Q: The target is a PIG-L domain-containing protein from Actinomycetes: MWDRVLAVGAHPDDIEFGCGGALLRHAAEGSQITLVVASDGARGGDASRRKAEQARAADLLGAKVVMLDLPDGRVGPLLDFVGLLEEEIAGASPDLVYTHMAEDVHQDHQLTHQAMRIATRYLPNVLLFESPRSPLLSSGVRVDISPVMAQKVELLAAHASQAGGRRELGDEALRARATVHGTRHGCEYAEVFTPLRFALPFGHQP

The starting nanobody, numbered sequentially along its chain, is: QVQLQESGGGLVQAGGSLRLSCAASGNTSSIKSMMWYRQAPGKEREFVAMIYGDWIIYYADSVKGRFTISRDNAKNTVYLQMNSLKPEDTAVYYCASNPGEYWGQGTQVTVSS

A: All structures and binding effects discussed here are predicted by computation, not measured in a laboratory.

Q: In the binder's CDR2, I56 rests against target residues E172, A173 and A176. What does I56L do?

A: It is expected to hurt badly, leaving no reliable binding pose. Leucine is as large and hydrophobic as isoleucine but branches farther from the backbone, so shape probably matters against this stretch of helix.

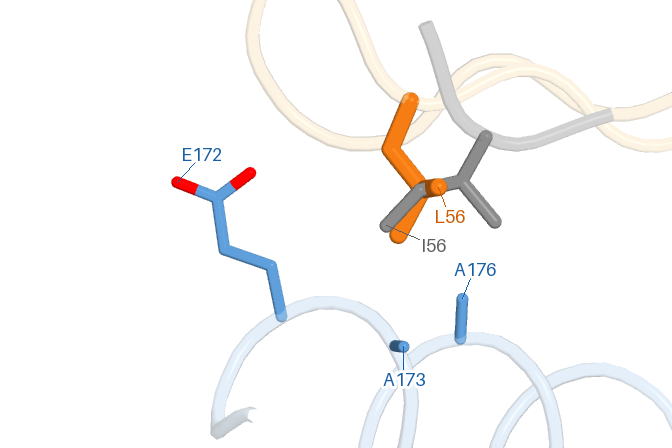
I56L beside E172, A173 and A176, with the old side chain gray, the new one orange and target residues blue. Each close-up shows one of several predicted models, with close polar atoms joined by dashes; the text follows the consensus of the predictions, so the two can differ.

Q: What about S33F+Y52K+Y58W? Binder S33 grazes target T179, Y52 lies against E172, R175 and A176, and Y58 meets L136, A176 and R177.

A: This mutant is expected to hurt greatly, and its placement becomes uncertain. Lysine could be repelled by R175, or the larger rings could crowd the interface, but the effects cannot be separated.

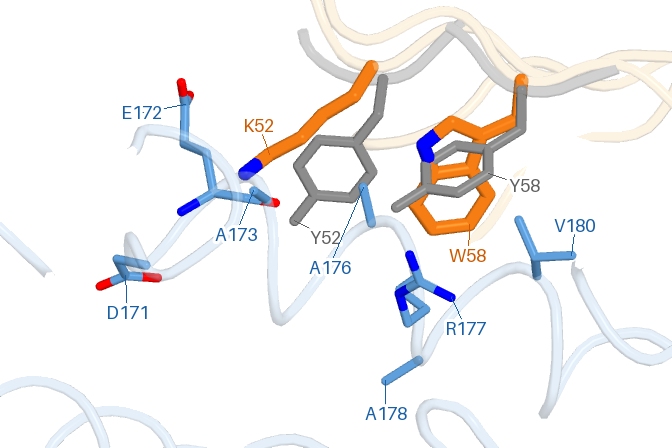
Y58W and Y52K, overlaid on the earlier pose, near E172, A176 and R177.

Q: Next is M35D+Y58D+P99N. Besides replacing Y58, it changes M35 in CDR1, which contacts target V180 and T183, and P99 in CDR3, which brushes E188.

A: Expect it to hurt severely. No dependable complex emerges, perhaps because burying aspartates against largely nonpolar surface costs them their surrounding water.

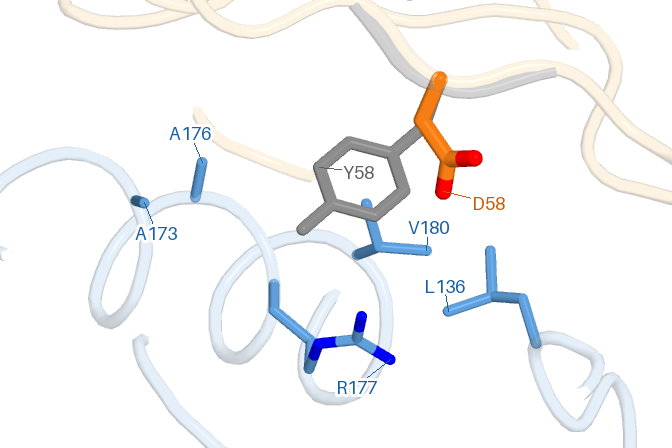
Y58D, overlaid on the earlier pose, near L136, A176 and R177.

Q: How does M35W+Y52D+I56V fare? M35 sits on the target's V180 and T183, while Y52 and I56 share E172 and A176.

A: It too is expected to hurt a great deal, with no settled pose. Aspartate would replace a broad ring with negative charge near E172, and tryptophan may be too bulky, though no substitution is tested separately here.

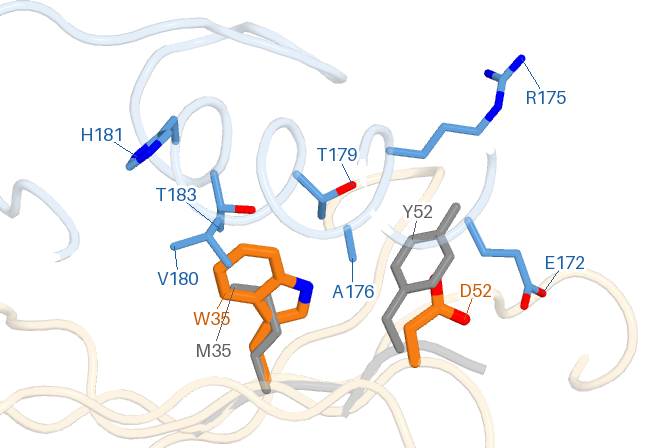
Y52D and M35W, overlaid on the earlier pose, near E172, R175, V180 and T183.

Q: Binder P99 makes only glancing contact with target E188. What happens with P99A alone?

A: The substitution is expected to hurt sharply, and the binder has no convincing position. So faint a contact doesn't explain that. Proline restricts the backbone and may hold CDR3 in a suitable shape.

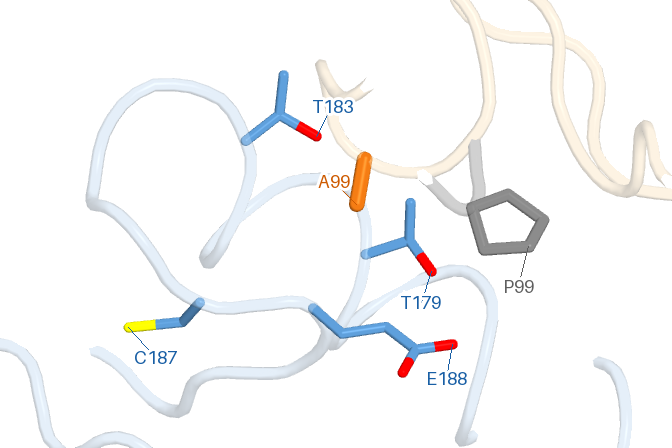
P99A, overlaid on the earlier pose, near T179, T183 and E188.

Q: Consider M50E+Y58L+N98Q. Binder M50 covers target A176, T179 and V180, Y58 reaches L136, A176 and R177, and N98 touches T179 and hydrogen-bonds to T183.

A: Together they are expected to hurt heavily, giving no trustworthy pose. Glutamate brings charge to a mostly nonpolar patch, and glutamine's extra length could misplace the hydrogen bond. Either is plausible, but neither is isolated.

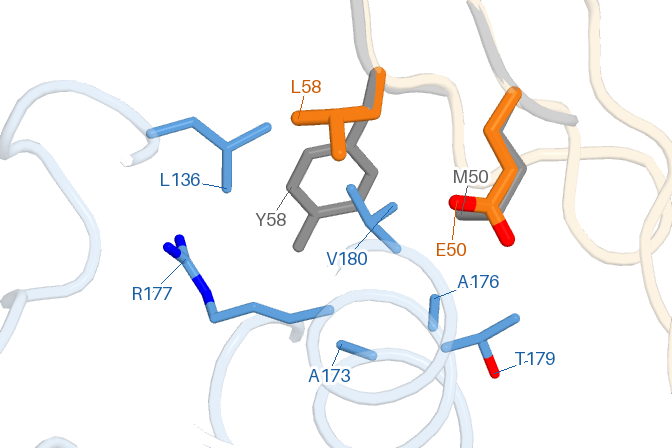
Y58L and M50E, overlaid on the earlier pose, near L136, A176, T179 and V180.

Q: And Y52V+Y58D+N98L, which replaces both tyrosines flanking target A176 and the asparagine bonded to T183?

A: This combination is expected to hurt substantially, and the complex is left unresolved. Valine covers less surface than tyrosine, aspartate adds charge, and leucine's side chain cannot hydrogen-bond, so several losses may add up.

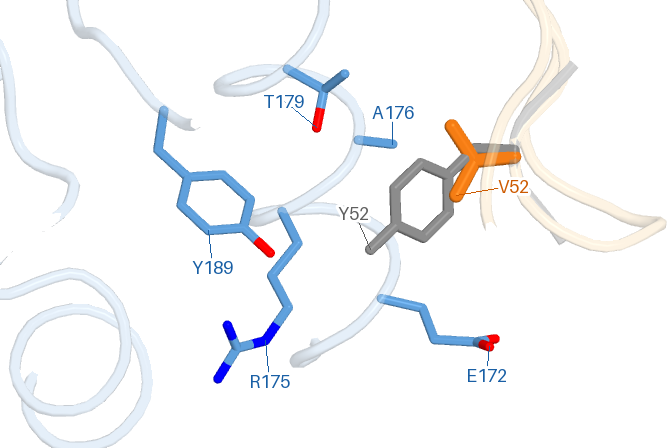
Y52V, overlaid on the earlier pose, near E172, R175 and A176.

Q: What does Y58D do by itself, where the tyrosine contacts target L136, A176 and R177?

A: Even alone, it is expected to hurt badly, with no credible pose. R177 might look like a salt-bridge partner, but the position seems to need nonpolar contact more. This substitution could be enough to explain both earlier mutants that contain it.

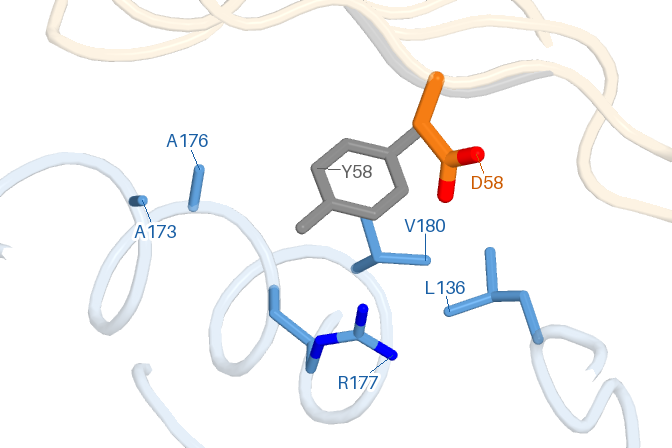
Y58D, overlaid on the earlier pose, beside L136, A176 and R177.

Q: What does Y58L do by itself, at that same spot against L136, A176 and R177?

A: It is expected to help, and this mutant becomes the working design. L58 retains only the contact with A176, and binder W55 loses its hydrogen bond to target E172, so the contacts don't explain the gain. A compact hydrophobic side chain may simply settle more easily here. The result also points to M50E, N98Q or both as the trouble in M50E+Y58L+N98Q.

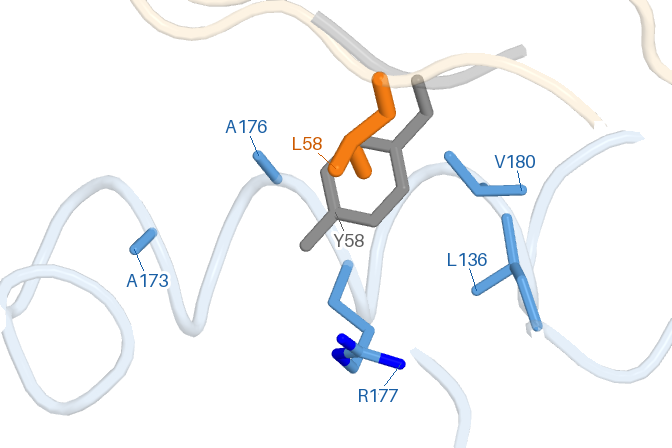
Y58L shown with L136, A176 and R177.

Q: With L58 in place, what about I56M, where isoleucine still meets target E172, A173 and A176?

A: Methionine is expected to hurt considerably, and no firm pose remains. Like leucine, it is hydrophobic but lacks a branch next to the backbone, which suggests that this branch matters.

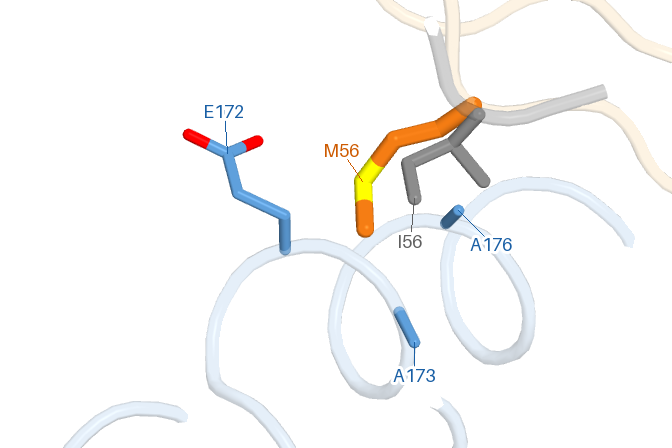
I56M beside E172, A173 and A176.

Q: Then comes M50A+L58Y+P99G. Binder M50 spans target A176, T179 and V180, L58 touches A176, and P99 skims E188.

A: The mutant is expected to hurt greatly, with its docking undetermined. It undoes the leucine substitution, probably leaves a gap at position 50, and may loosen CDR3 with a flexible glycine.

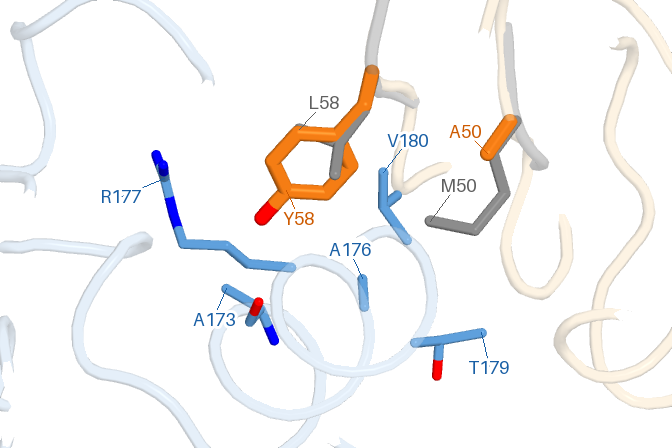
L58Y and M50A, overlaid on the earlier pose, near A176, T179 and V180.

Q: How does M50A+L58Y+P99S compare, with the same two changes over A176 and serine replacing the proline near E188?

A: Against the working design, it is also expected to hurt greatly and yields no clear pose. Serine does not rescue the combination. That fits a need for proline, although the shared substitutions could be responsible.

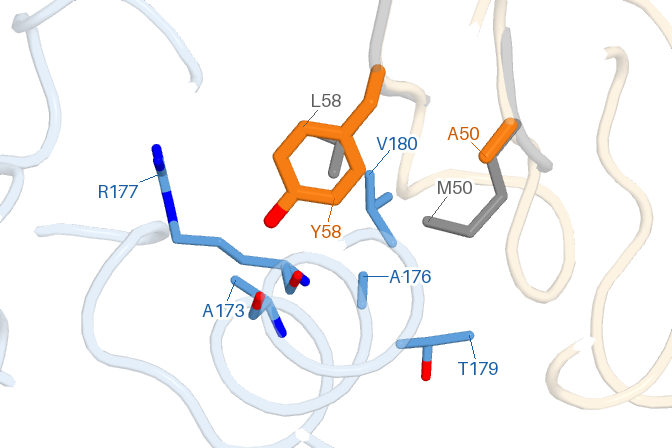
L58Y and M50A in the serine mutant, overlaid on the earlier pose, near A176, T179 and V180.

Q: What about N98L alone? The binder's asparagine lies on target T179 and hydrogen-bonds to T183.

A: Expect this one to hurt severely, with no reliable placement. Leucine is similar in size but has no amide, so the polar link to T183 is probably important.

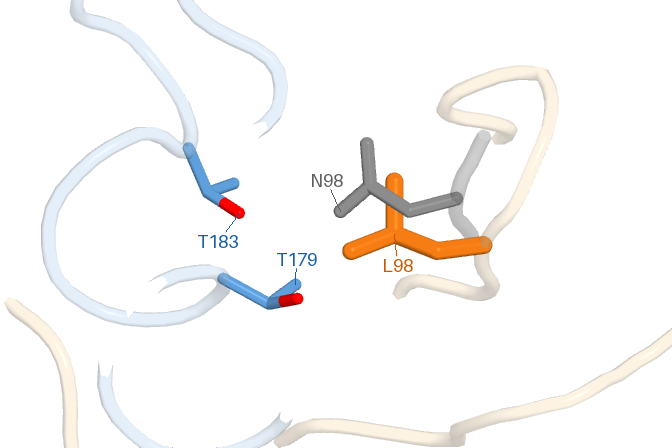
N98L beside T179 and T183.

Q: Take M35G+L58F+E101Q. Binder M35 contacts target V180 and T183, L58 contacts A176, and E101 leans on T183 while hydrogen-bonding to the backbone of R184.

A: These are expected to hurt a lot, leaving the pose in doubt. Glycine could make the strand too flexible, phenylalanine restores a ring at position 58, and glutamine removes a charge. The blame cannot be divided.

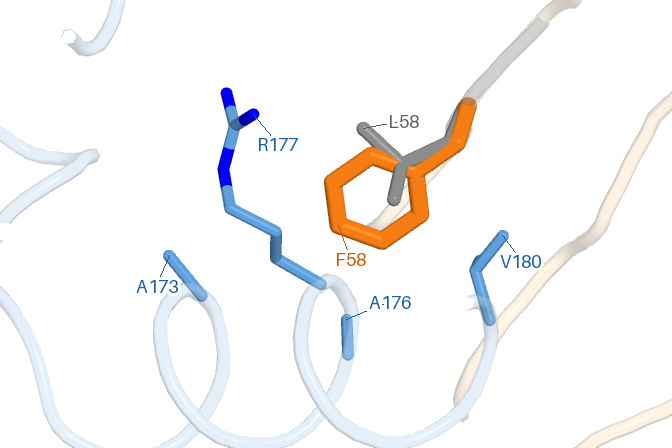
L58F, overlaid on the earlier pose, near A176 and R177.

Q: What of K32L+I56W+E101L? Binder K32 just reaches target E172, I56 sits on E172, A173 and A176, and E101 bonds to R184's backbone.

A: The set is expected to hurt markedly, and no convincing complex forms. Tryptophan may overfill a shape-sensitive site, while the leucines remove two charged groups capable of polar contacts.

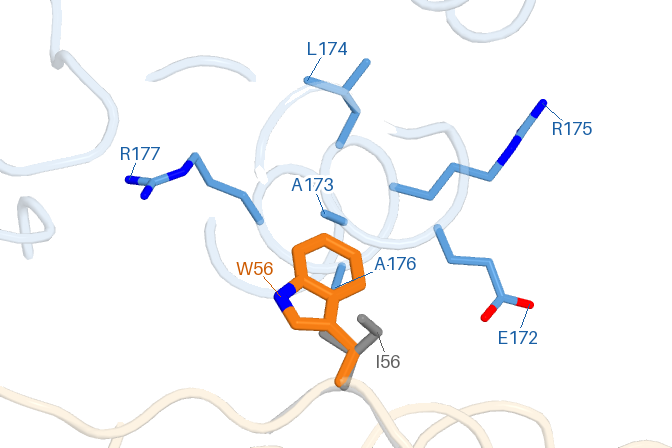
I56W, overlaid on the earlier pose, near E172, A173 and A176.

Q: And M35P+M50I+I56V? Binder M35 rests on target V180 and T183, M50 on A176, T179 and V180, and I56 on E172, A173 and A176.

A: This mutant is expected to help and becomes the working design. P35 only grazes T183, I50 keeps T179 and V180, and V56 keeps all of isoleucine's partners, along with a branch next to the backbone.

Elsewhere, binder K32 gains a salt bridge to target E188, Y37 a hydrogen bond to V180's backbone, and D54 a backbone hydrogen bond to E172. Binder R45 no longer presses against the like-charged R184, while E101 loses its bond to that residue's backbone. Shorter side chains may let the binder reseat, but no single substitution can take the credit.

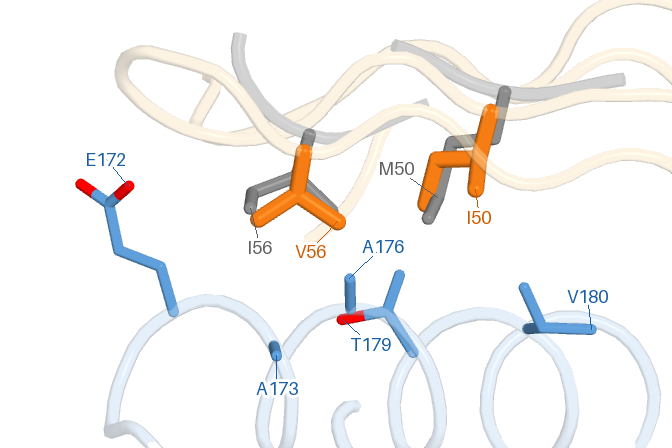
M50I and I56V with E172, A173, A176, T179 and V180.

Q: Which design is best overall?

A: The one carrying M35P+M50I+I56V+Y58L. It is expected to bind far better than the start, though its modelled interface is only moderately certain.

Its sequence is: QVQLQESGGGLVQAGGSLRLSCAASGNTSSIKSMPWYRQAPGKEREFVAIIYGDWVILYADSVKGRFTISRDNAKNTVYLQMNSLKPEDTAVYYCASNPGEYWGQGTQVTVSS

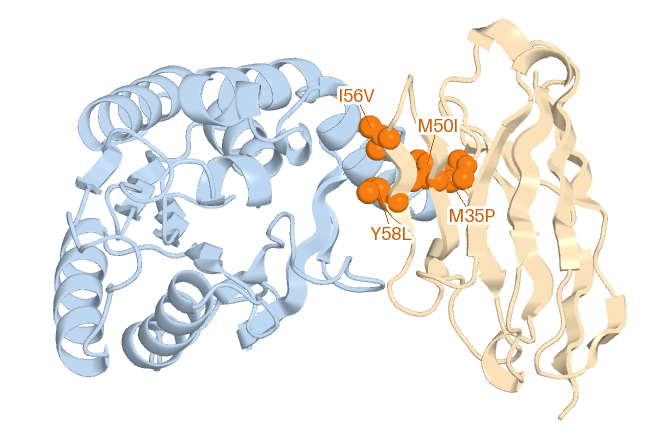
The final complex, with the target pale blue, the binder pale orange and the substituted side chains as orange spheres.

Q: What does this target want from a binder?

A: The predictions favor compact hydrophobic side chains along the target helix bearing A173, A176, T179 and V180: isoleucine at binder position 50, valine or isoleucine at 56, and leucine at 58. P35 is supported only in combination with I50 and V56.

Aromatic binder residues surround these, though none is tested alone. Y52 lies on E172, R175 and A176 and hydrogen-bonds to Y189, W55 meets R167, F47 covers L136 and V180, and Y37 and W103 contact T183 and R184.

Toward the helix's end and the following loop, the predictions favor polar partners. Binder N98 hydrogen-bonds to T183, N98 and E101 bond to E188's backbone, and salt bridges join K32 to E188 and E44 to R184. P99 appears worth keeping for loop shape.

The clearest things to avoid are aspartate at 58, leucine or methionine at 56, leucine at 98 and alanine at 99. Charges at 35, 50 or 52 also look unfavorable, but that evidence comes only from combined substitutions.